Client: The target is bacterial 7,8-dihydroneopterin aldolase: MDQLFIEGIEFYGYHGVPDAEQQIGHRYRVDVVLELDMARAGRTDQLEDTVNYGEVARLILQLGTEQPVRLMETLAERFCTAILERFPMVQRVRVRIAKRLPPTGIIVEQAGVEISRERRSRD

The starting minibinder is: SGKRAAEYTPAEREAEKQEAIEALAYTLEMIAYYKKALAEAKSSYGKRDAATDLDWYRTRARNIRKYLKENYGLTDEDIEEKLRQL

Folding the sequences together gives this model.
């Protein structure tokens, strides 16, 4: 299936389990891949026949900054759910969230999660 | 790592405090680096890029100082002394 991608959505967030993470915060990067049929948009050249990637990016920024969560898995699930609800054309969404880690203590550039969710067919 | 500071043993609390001090020291070095990068930037893109990073490190430094004061009762002088000891 055709793919629309958005890479390098960045924000500062206070997600995490330890008190230190929730108070200090980290830089986050989100990358998104949306699967949708683009054949109609390619023929019609009409915005309503595709997904506006700017709107997707703004939704991610809003959800990533408005309310901290404990787990990146929860945040990733929230992103996927909101995207599927807001953009009916999207059949599958893949979200990658990375937390940028400072090189103190354990030396790791980033840690994160990547999940995919599909639109469920209703009978 | 899912503990509040109050749930730590004395040794765990000291280690967490020390890690936060080290994170602060690194953050201050990055602030200095990006202040210099901003001053030396020749293009509008380079200036914006450096200013963005500087803002994020300034936010982080402010948050670490607040964390140390609120969770470990450190004063500003205590933090400065610990930074000097690194």
């Amino acid at each position: 299936m055709d793919q629309l991608f958005i890479e390098g959505i960045e924000f500062y967030g206070y997600h995490g389990v330890p008190d230190a993470e929730q108070q200090i915060g980290h830089r986050y990067r989100v990358d998104v891949v949306l699967e949708l049929d683009m054949a109609r948009a390619g023929r019609t050249d009409q915005l309503e026949d595709t997904v506006n990637y700017g709107e997707v990016a703004r939704l991610i920024l809003q959800l990533g900054t408005e309310q901290p969560v404990r787990l990146m898995e929860t945040l990733a699930e929230r992103f996927c759910t909101a995207i599927l609800e807001r953009f009916p054309m999207v059949q599958r969404v893949r979200v990658r969230i990375a937390k940028r880690l400072p090189p103190t203590g354990i030396i790791v550039e980033q840690a994160g999660v990547e999940i995919s969710r599909e639109r469920r067919s209703r009978d | 790592s899912g503990k509040r500071a109050a749930e730590y043993t004395p040794a765990e609390r000291e280690a967490e405090k020390q890690e936060a001090i080290e994170a602060l020291a690194y953050t201050l070095e990055m602030i200095a680096y990006y202040k210099k990068a901003l001053a030396e930037a020749k293009s509008s893109y380079g200036k914006r890029d450096a200013a963005t990073d500087l803002d994020w490190y300034r936010t982080r430094a402010r948050n670490i100082r607040k964390y140390l004061k609120e969770n470990y009762g450190l004063t500003d002088e205590d933090i400065e002394e610990k930074l000097r000891q690194l």

Consultant: All structures and binding changes here are computed predictions, not laboratory measurements.

Client: What does Tyr67Leu do in the binder's second helix?

Consultant: Predicted affinity decreases. Tyr67 lies against target Ala20, Gln23 and Ile24, and the smaller leucine probably cannot cover that patch. The new complex is too uncertain to show where leucine sits. The starting design remains our reference.

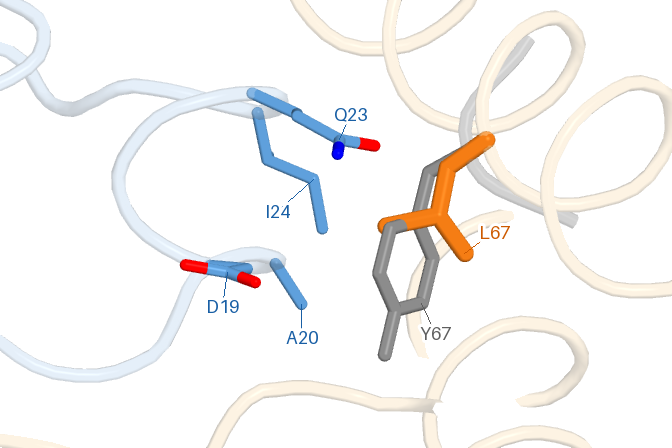
Tyr67Leu, with the old side chain gray, the new one orange, and target Asp19, Ala20, Gln23 and Ile24 blue. Only one of the repeated predictions is pictured each time, with dashes for its possible hydrogen bonds; the description keeps to bonds found in a majority of the models.

Client: And binder Ala20Leu, in the first helix?

Consultant: Predicted affinity rises. Alanine makes no consistent contact, whereas leucine reaches target Ile24, plausibly burying more of that hydrophobic side chain. Binder Tyr67 also gains contact with target Asp19, while binder Asn71 loses its hydrogen bond to target Gln23. This design becomes the reference.

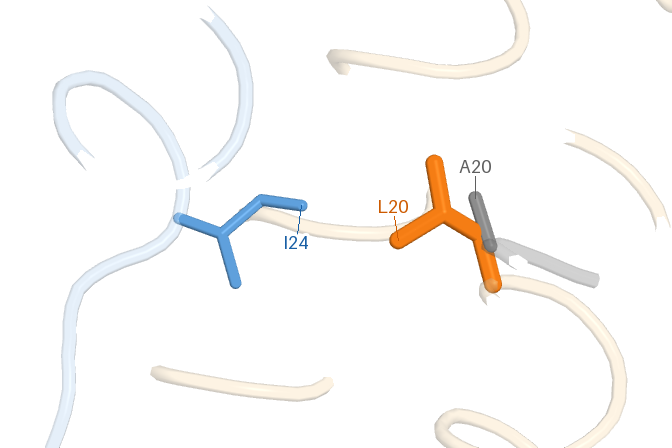
Ala20Leu beside target Ile24.

Client: What about Asn63Trp in the second helix?

Consultant: It is a far poorer predicted binder, so Asn63 stays. Asparagine hydrogen-bonds to target Tyr14 and the backbone of target Ile24, and also rests against Ile24. Tryptophan cannot be placed reliably, but its bulky ring probably neither fits nor replaces the amide's bonds.

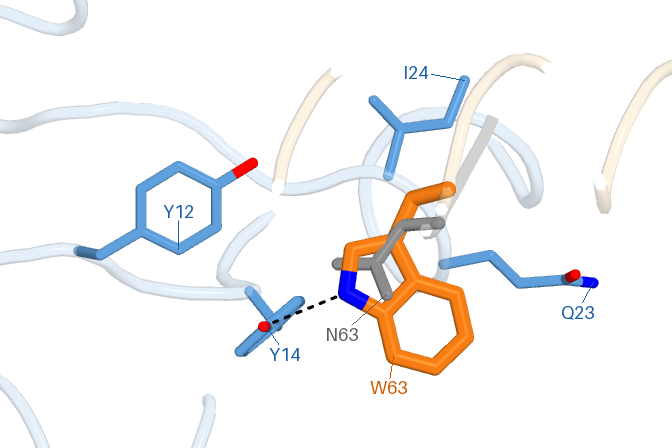
Asn63Trp with target Tyr12, Tyr14, Gln23 and Ile24.

Client: How does Asp53Trp fare, on the same helix?

Consultant: Predicted affinity falls. Aspartate forms a salt bridge with target Arg27, while tryptophan only leans against it. The ring apparently cannot make up for the lost charge pairing, and the reference keeps Asp53.

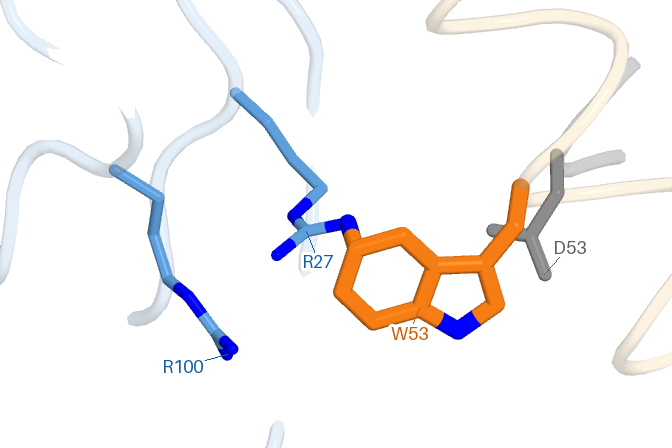
Asp53Trp with target Arg27 and Arg100.

Client: And Tyr26Leu in the first helix?

Consultant: That change is predicted to be deleterious and is dropped. Tyrosine rests on target Pro103, whereas leucine finds no lasting contact. Aromatic rings stack well against proline, which may explain the preference.

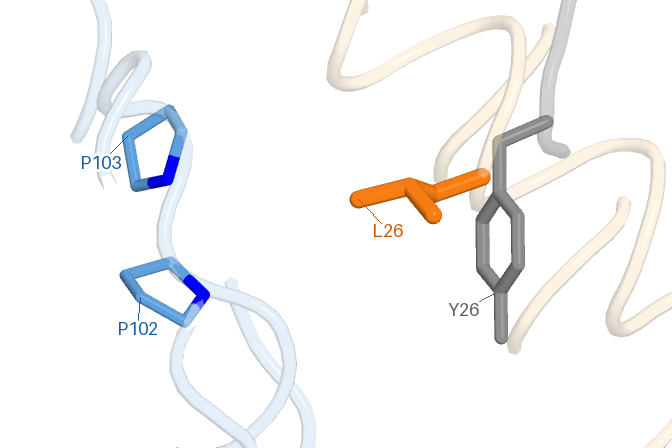
Tyr26Leu with target Pro102 and Pro103.

Client: What happens with Tyr57Asp in the second helix?

Consultant: Predicted affinity increases. Tyrosine grazes target Arg27 and Arg100, and aspartate only brushes Arg27, but a negative charge may suit this basic neighborhood. Elsewhere, binder Lys3 gains a backbone hydrogen bond with target Asp19, binder Glu22 bonds to the backbone of target Gly105, and binder Trp56 meets target Phe11. The benefit could therefore be partly indirect. The reference now carries Ala20Leu+Tyr57Asp.

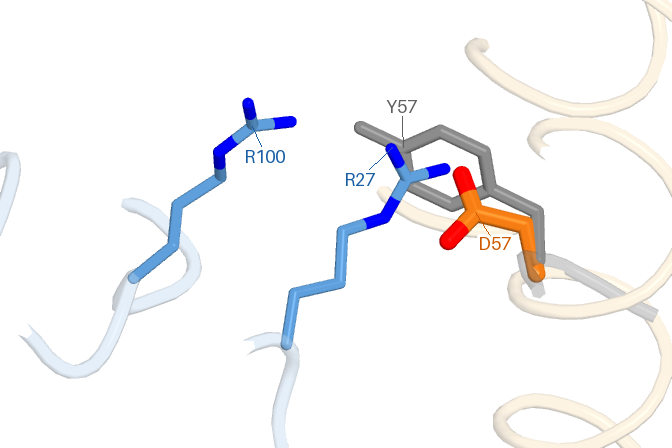
Tyr57Asp with target Arg27 and Arg100.

Client: What about Arg4Leu in the binder's N-terminal loop?

Consultant: It is predicted to be neutral, so Arg4 stays. Arginine skims target Asp19, while leucine settles against target Pro18. Backbone hydrogen bonds from binder Ser1 to target Arg70 and from binder Lys3 to target Asp19 disappear, perhaps offsetting the new packing.

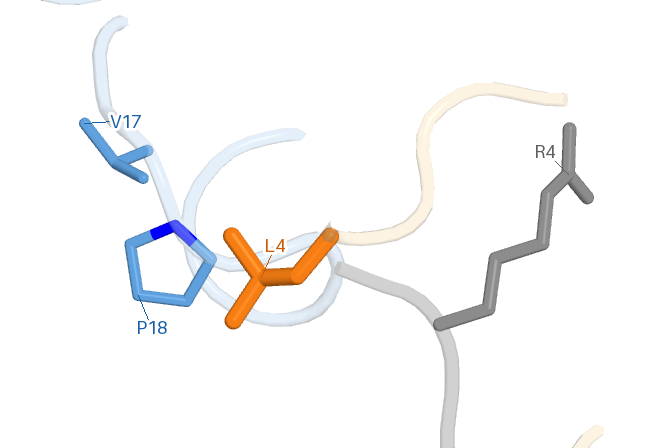
Arg4Leu with target Val17 and Pro18, the old binder overlaid on the new pose.

Client: And Arg60Lys in the second helix?

Consultant: Predicted affinity is about the same. Arginine lies on target Tyr12, close to the like charge of target Arg27. Lysine keeps Tyr12, touches target Ile24 and hydrogen-bonds to target His26, while binder Tyr67 bonds to target Asp19. These additions bring no evident advantage, and the reference stands.

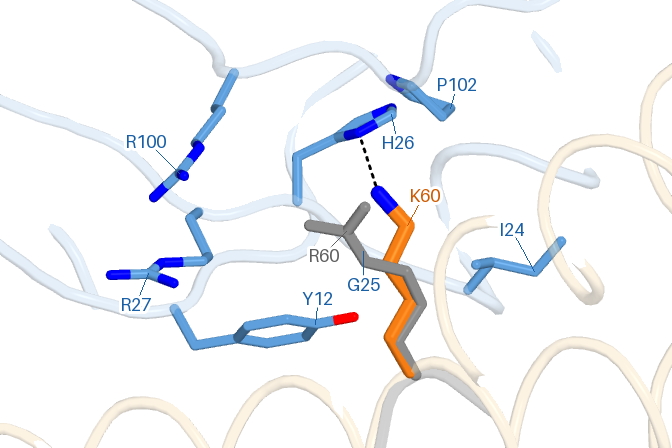
Arg60Lys with target Tyr12, Ile24, His26 and Arg27 among the surrounding residues.

Client: What does Lys3His do in the loop?

Consultant: Predicted affinity holds steady, and Lys3 is retained. Either residue bonds to target Asp19 backbone to backbone, so the side chain probably matters little. Binder Arg4 gains a salt bridge with that aspartate, while binder Ser1 loses its bond to target Arg70.

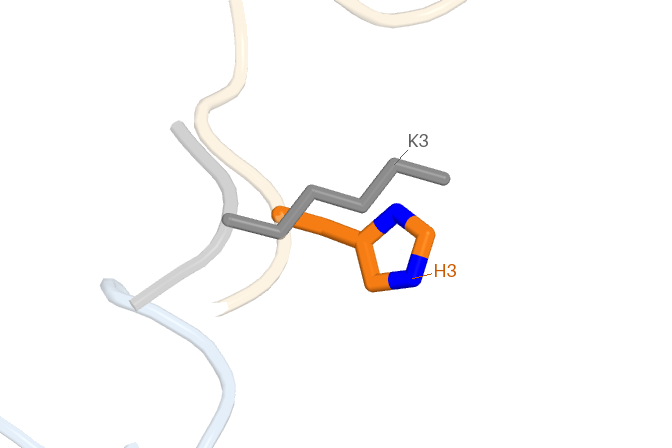
Lys3His, with no target residue near enough to be drawn.

Client: How about Trp56Met in the second helix?

Consultant: It is a comparable predicted binder. Both side chains cover target Glu10, Phe11, Tyr12 and Arg27, suggesting that a flexible hydrophobic chain can stand in for the ring. Binder Tyr67 gains a hydrogen bond to target Asp19, and binder Ser1 loses its bond to target Arg70. The reference keeps Trp56.

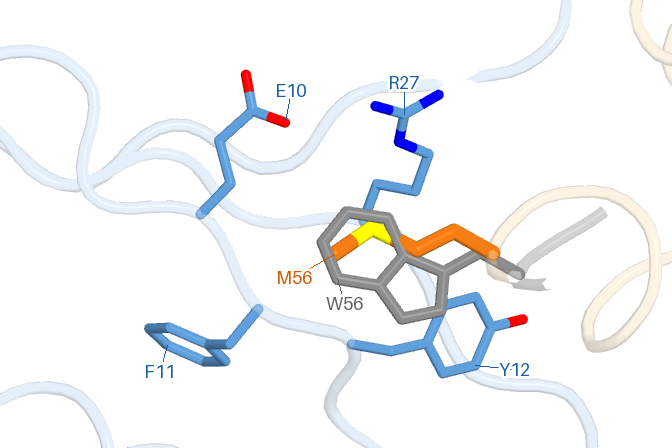
Trp56Met with target Glu10, Phe11, Tyr12 and Arg27.

Client: And Tyr34Gln in the first helix?

Consultant: The change is predicted to be neutral and is not kept. Tyrosine only just reaches target Arg27 and Arg100, and glutamine has no stable contact, so there seems little to lose.

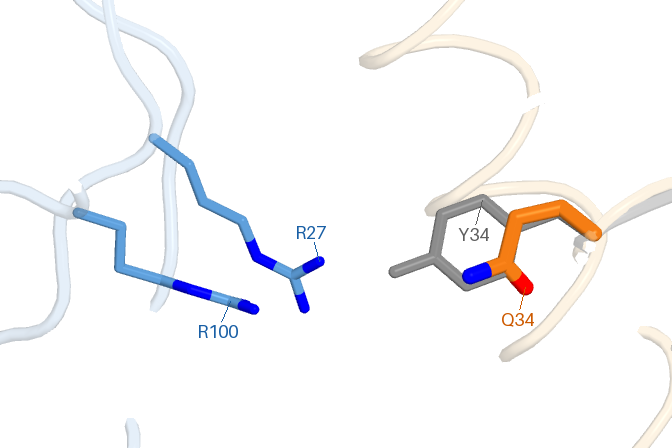
Tyr34Gln with target Arg27 and Arg100.

Client: What does Arg4Gln do in the loop?

Consultant: Predicted affinity hardly moves. Glutamine sits against target Asp19, which arginine only skims in the reference. As with leucine, removing the charge has no apparent cost, but Arg4 stays.

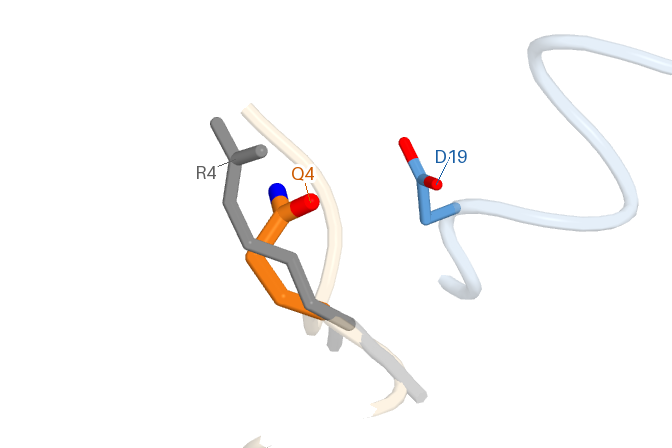
Arg4Gln beside target Asp19.

Client: What about Asp49Arg in the second helix?

Consultant: This design is a better predicted binder. Aspartate has no regular partner, whereas arginine forms a salt bridge with target Glu10. That pairing seems to outweigh the nearby positive charge of target Arg27, and a new salt bridge between binder Arg4 and target Asp19 may help. The reference becomes Ala20Leu+Asp49Arg+Tyr57Asp.

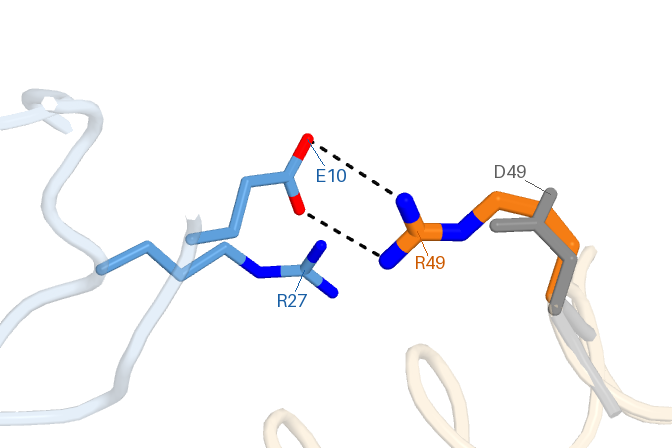
Asp49Arg with target Glu10 and Arg27.

Client: And Ile64Val, further along that helix?

Consultant: Predicted affinity is essentially unchanged. Both branched side chains contact target Ile24, so isoleucine's extra carbon appears dispensable. Ile64 remains.

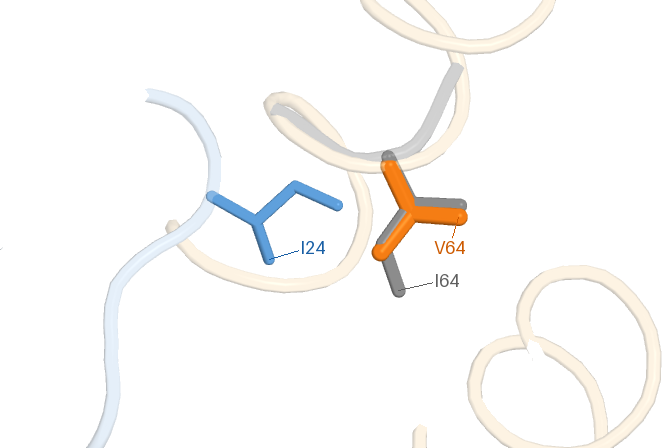
Ile64Val beside target Ile24.

Client: How does Tyr34Phe fare in the first helix?

Consultant: It is predicted to be neutral, leaving Tyr34 in place. Tyrosine brushes target Arg27 and Arg100, and phenylalanine only Arg27. Together with the glutamine design, this suggests a peripheral position.

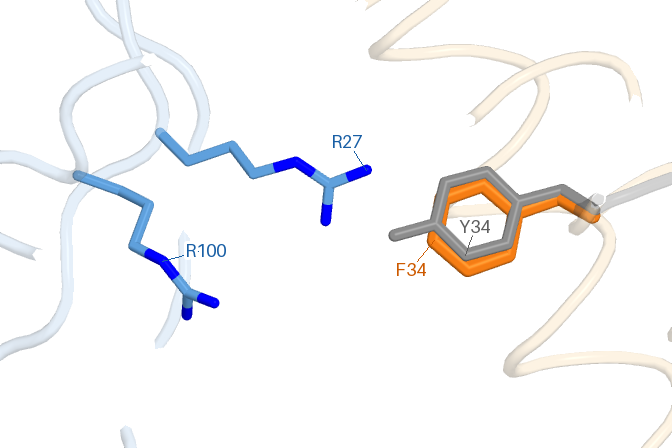
Tyr34Phe with target Arg27 and Arg100.

Client: What does Arg60Lys do now that the binder has Arg49?

Consultant: Predicted affinity again stays level, and Arg60 is kept. Both residues rest on target Tyr12, and lysine also reaches target Ile24. Either long, basic side chain seems adequate.

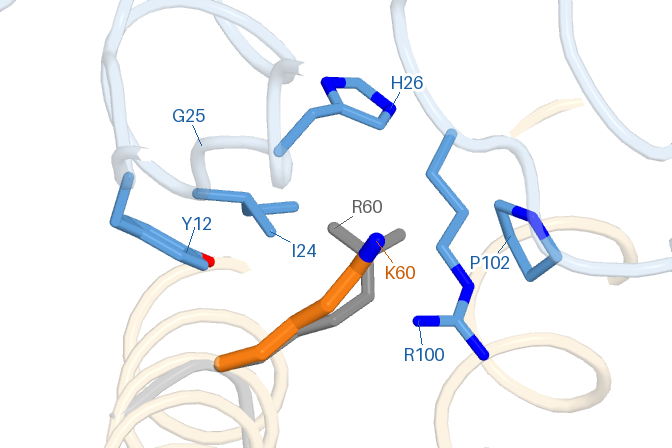
Arg60Lys with target Tyr12, Ile24, Gly25, His26, Arg100 and Pro102.

Client: Which design is best overall?

Consultant: Ala20Leu+Asp49Arg+Tyr57Asp, a far better predicted binder than the starting design. Its sequence is: SGKRAAEYTPAEREAEKQELIEALAYTLEMIAYYKKALAEAKSSYGKRRAATDLDWDRTRARNIRKYLKENYGLTDEDIEEKLRQL

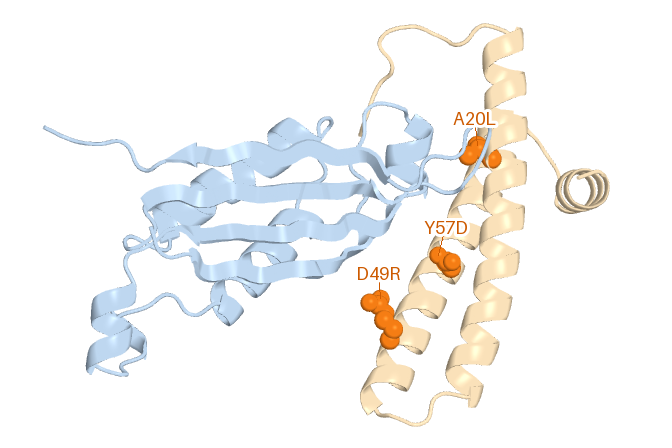
The whole final complex, with the target pale blue, the binder pale orange, and the Ala20Leu, Asp49Arg and Tyr57Asp side chains as orange spheres.

Client: So what does this target want from a binder?

Consultant: The predictions favor hydrophobic cover around target Ile24, supplied by binder Leu20, Tyr67 and either isoleucine or valine at 64. Beside them, binder Asn63 offers a compact amide that bonds to target Tyr14 and the Ile24 backbone. Binder Tyr26 lays an aromatic ring against target Pro102 and Pro103, while tryptophan or methionine at 56 covers the target strand from Glu10 to Tyr12.

They also favor matched charges. Binder Arg49 pairs with target Glu10, and in the final design binder Asp53 and Asp57 both form salt bridges with target Arg27. Binder position 60 accepts arginine or lysine against target Tyr12, and binder positions 3, 4 and 34 tolerate the changes tried.

The predictions argue against trading binder Tyr26 or Tyr67 for leucine, and against putting tryptophan in place of the charged Asp53 or, above all, the hydrogen-bonding Asn63.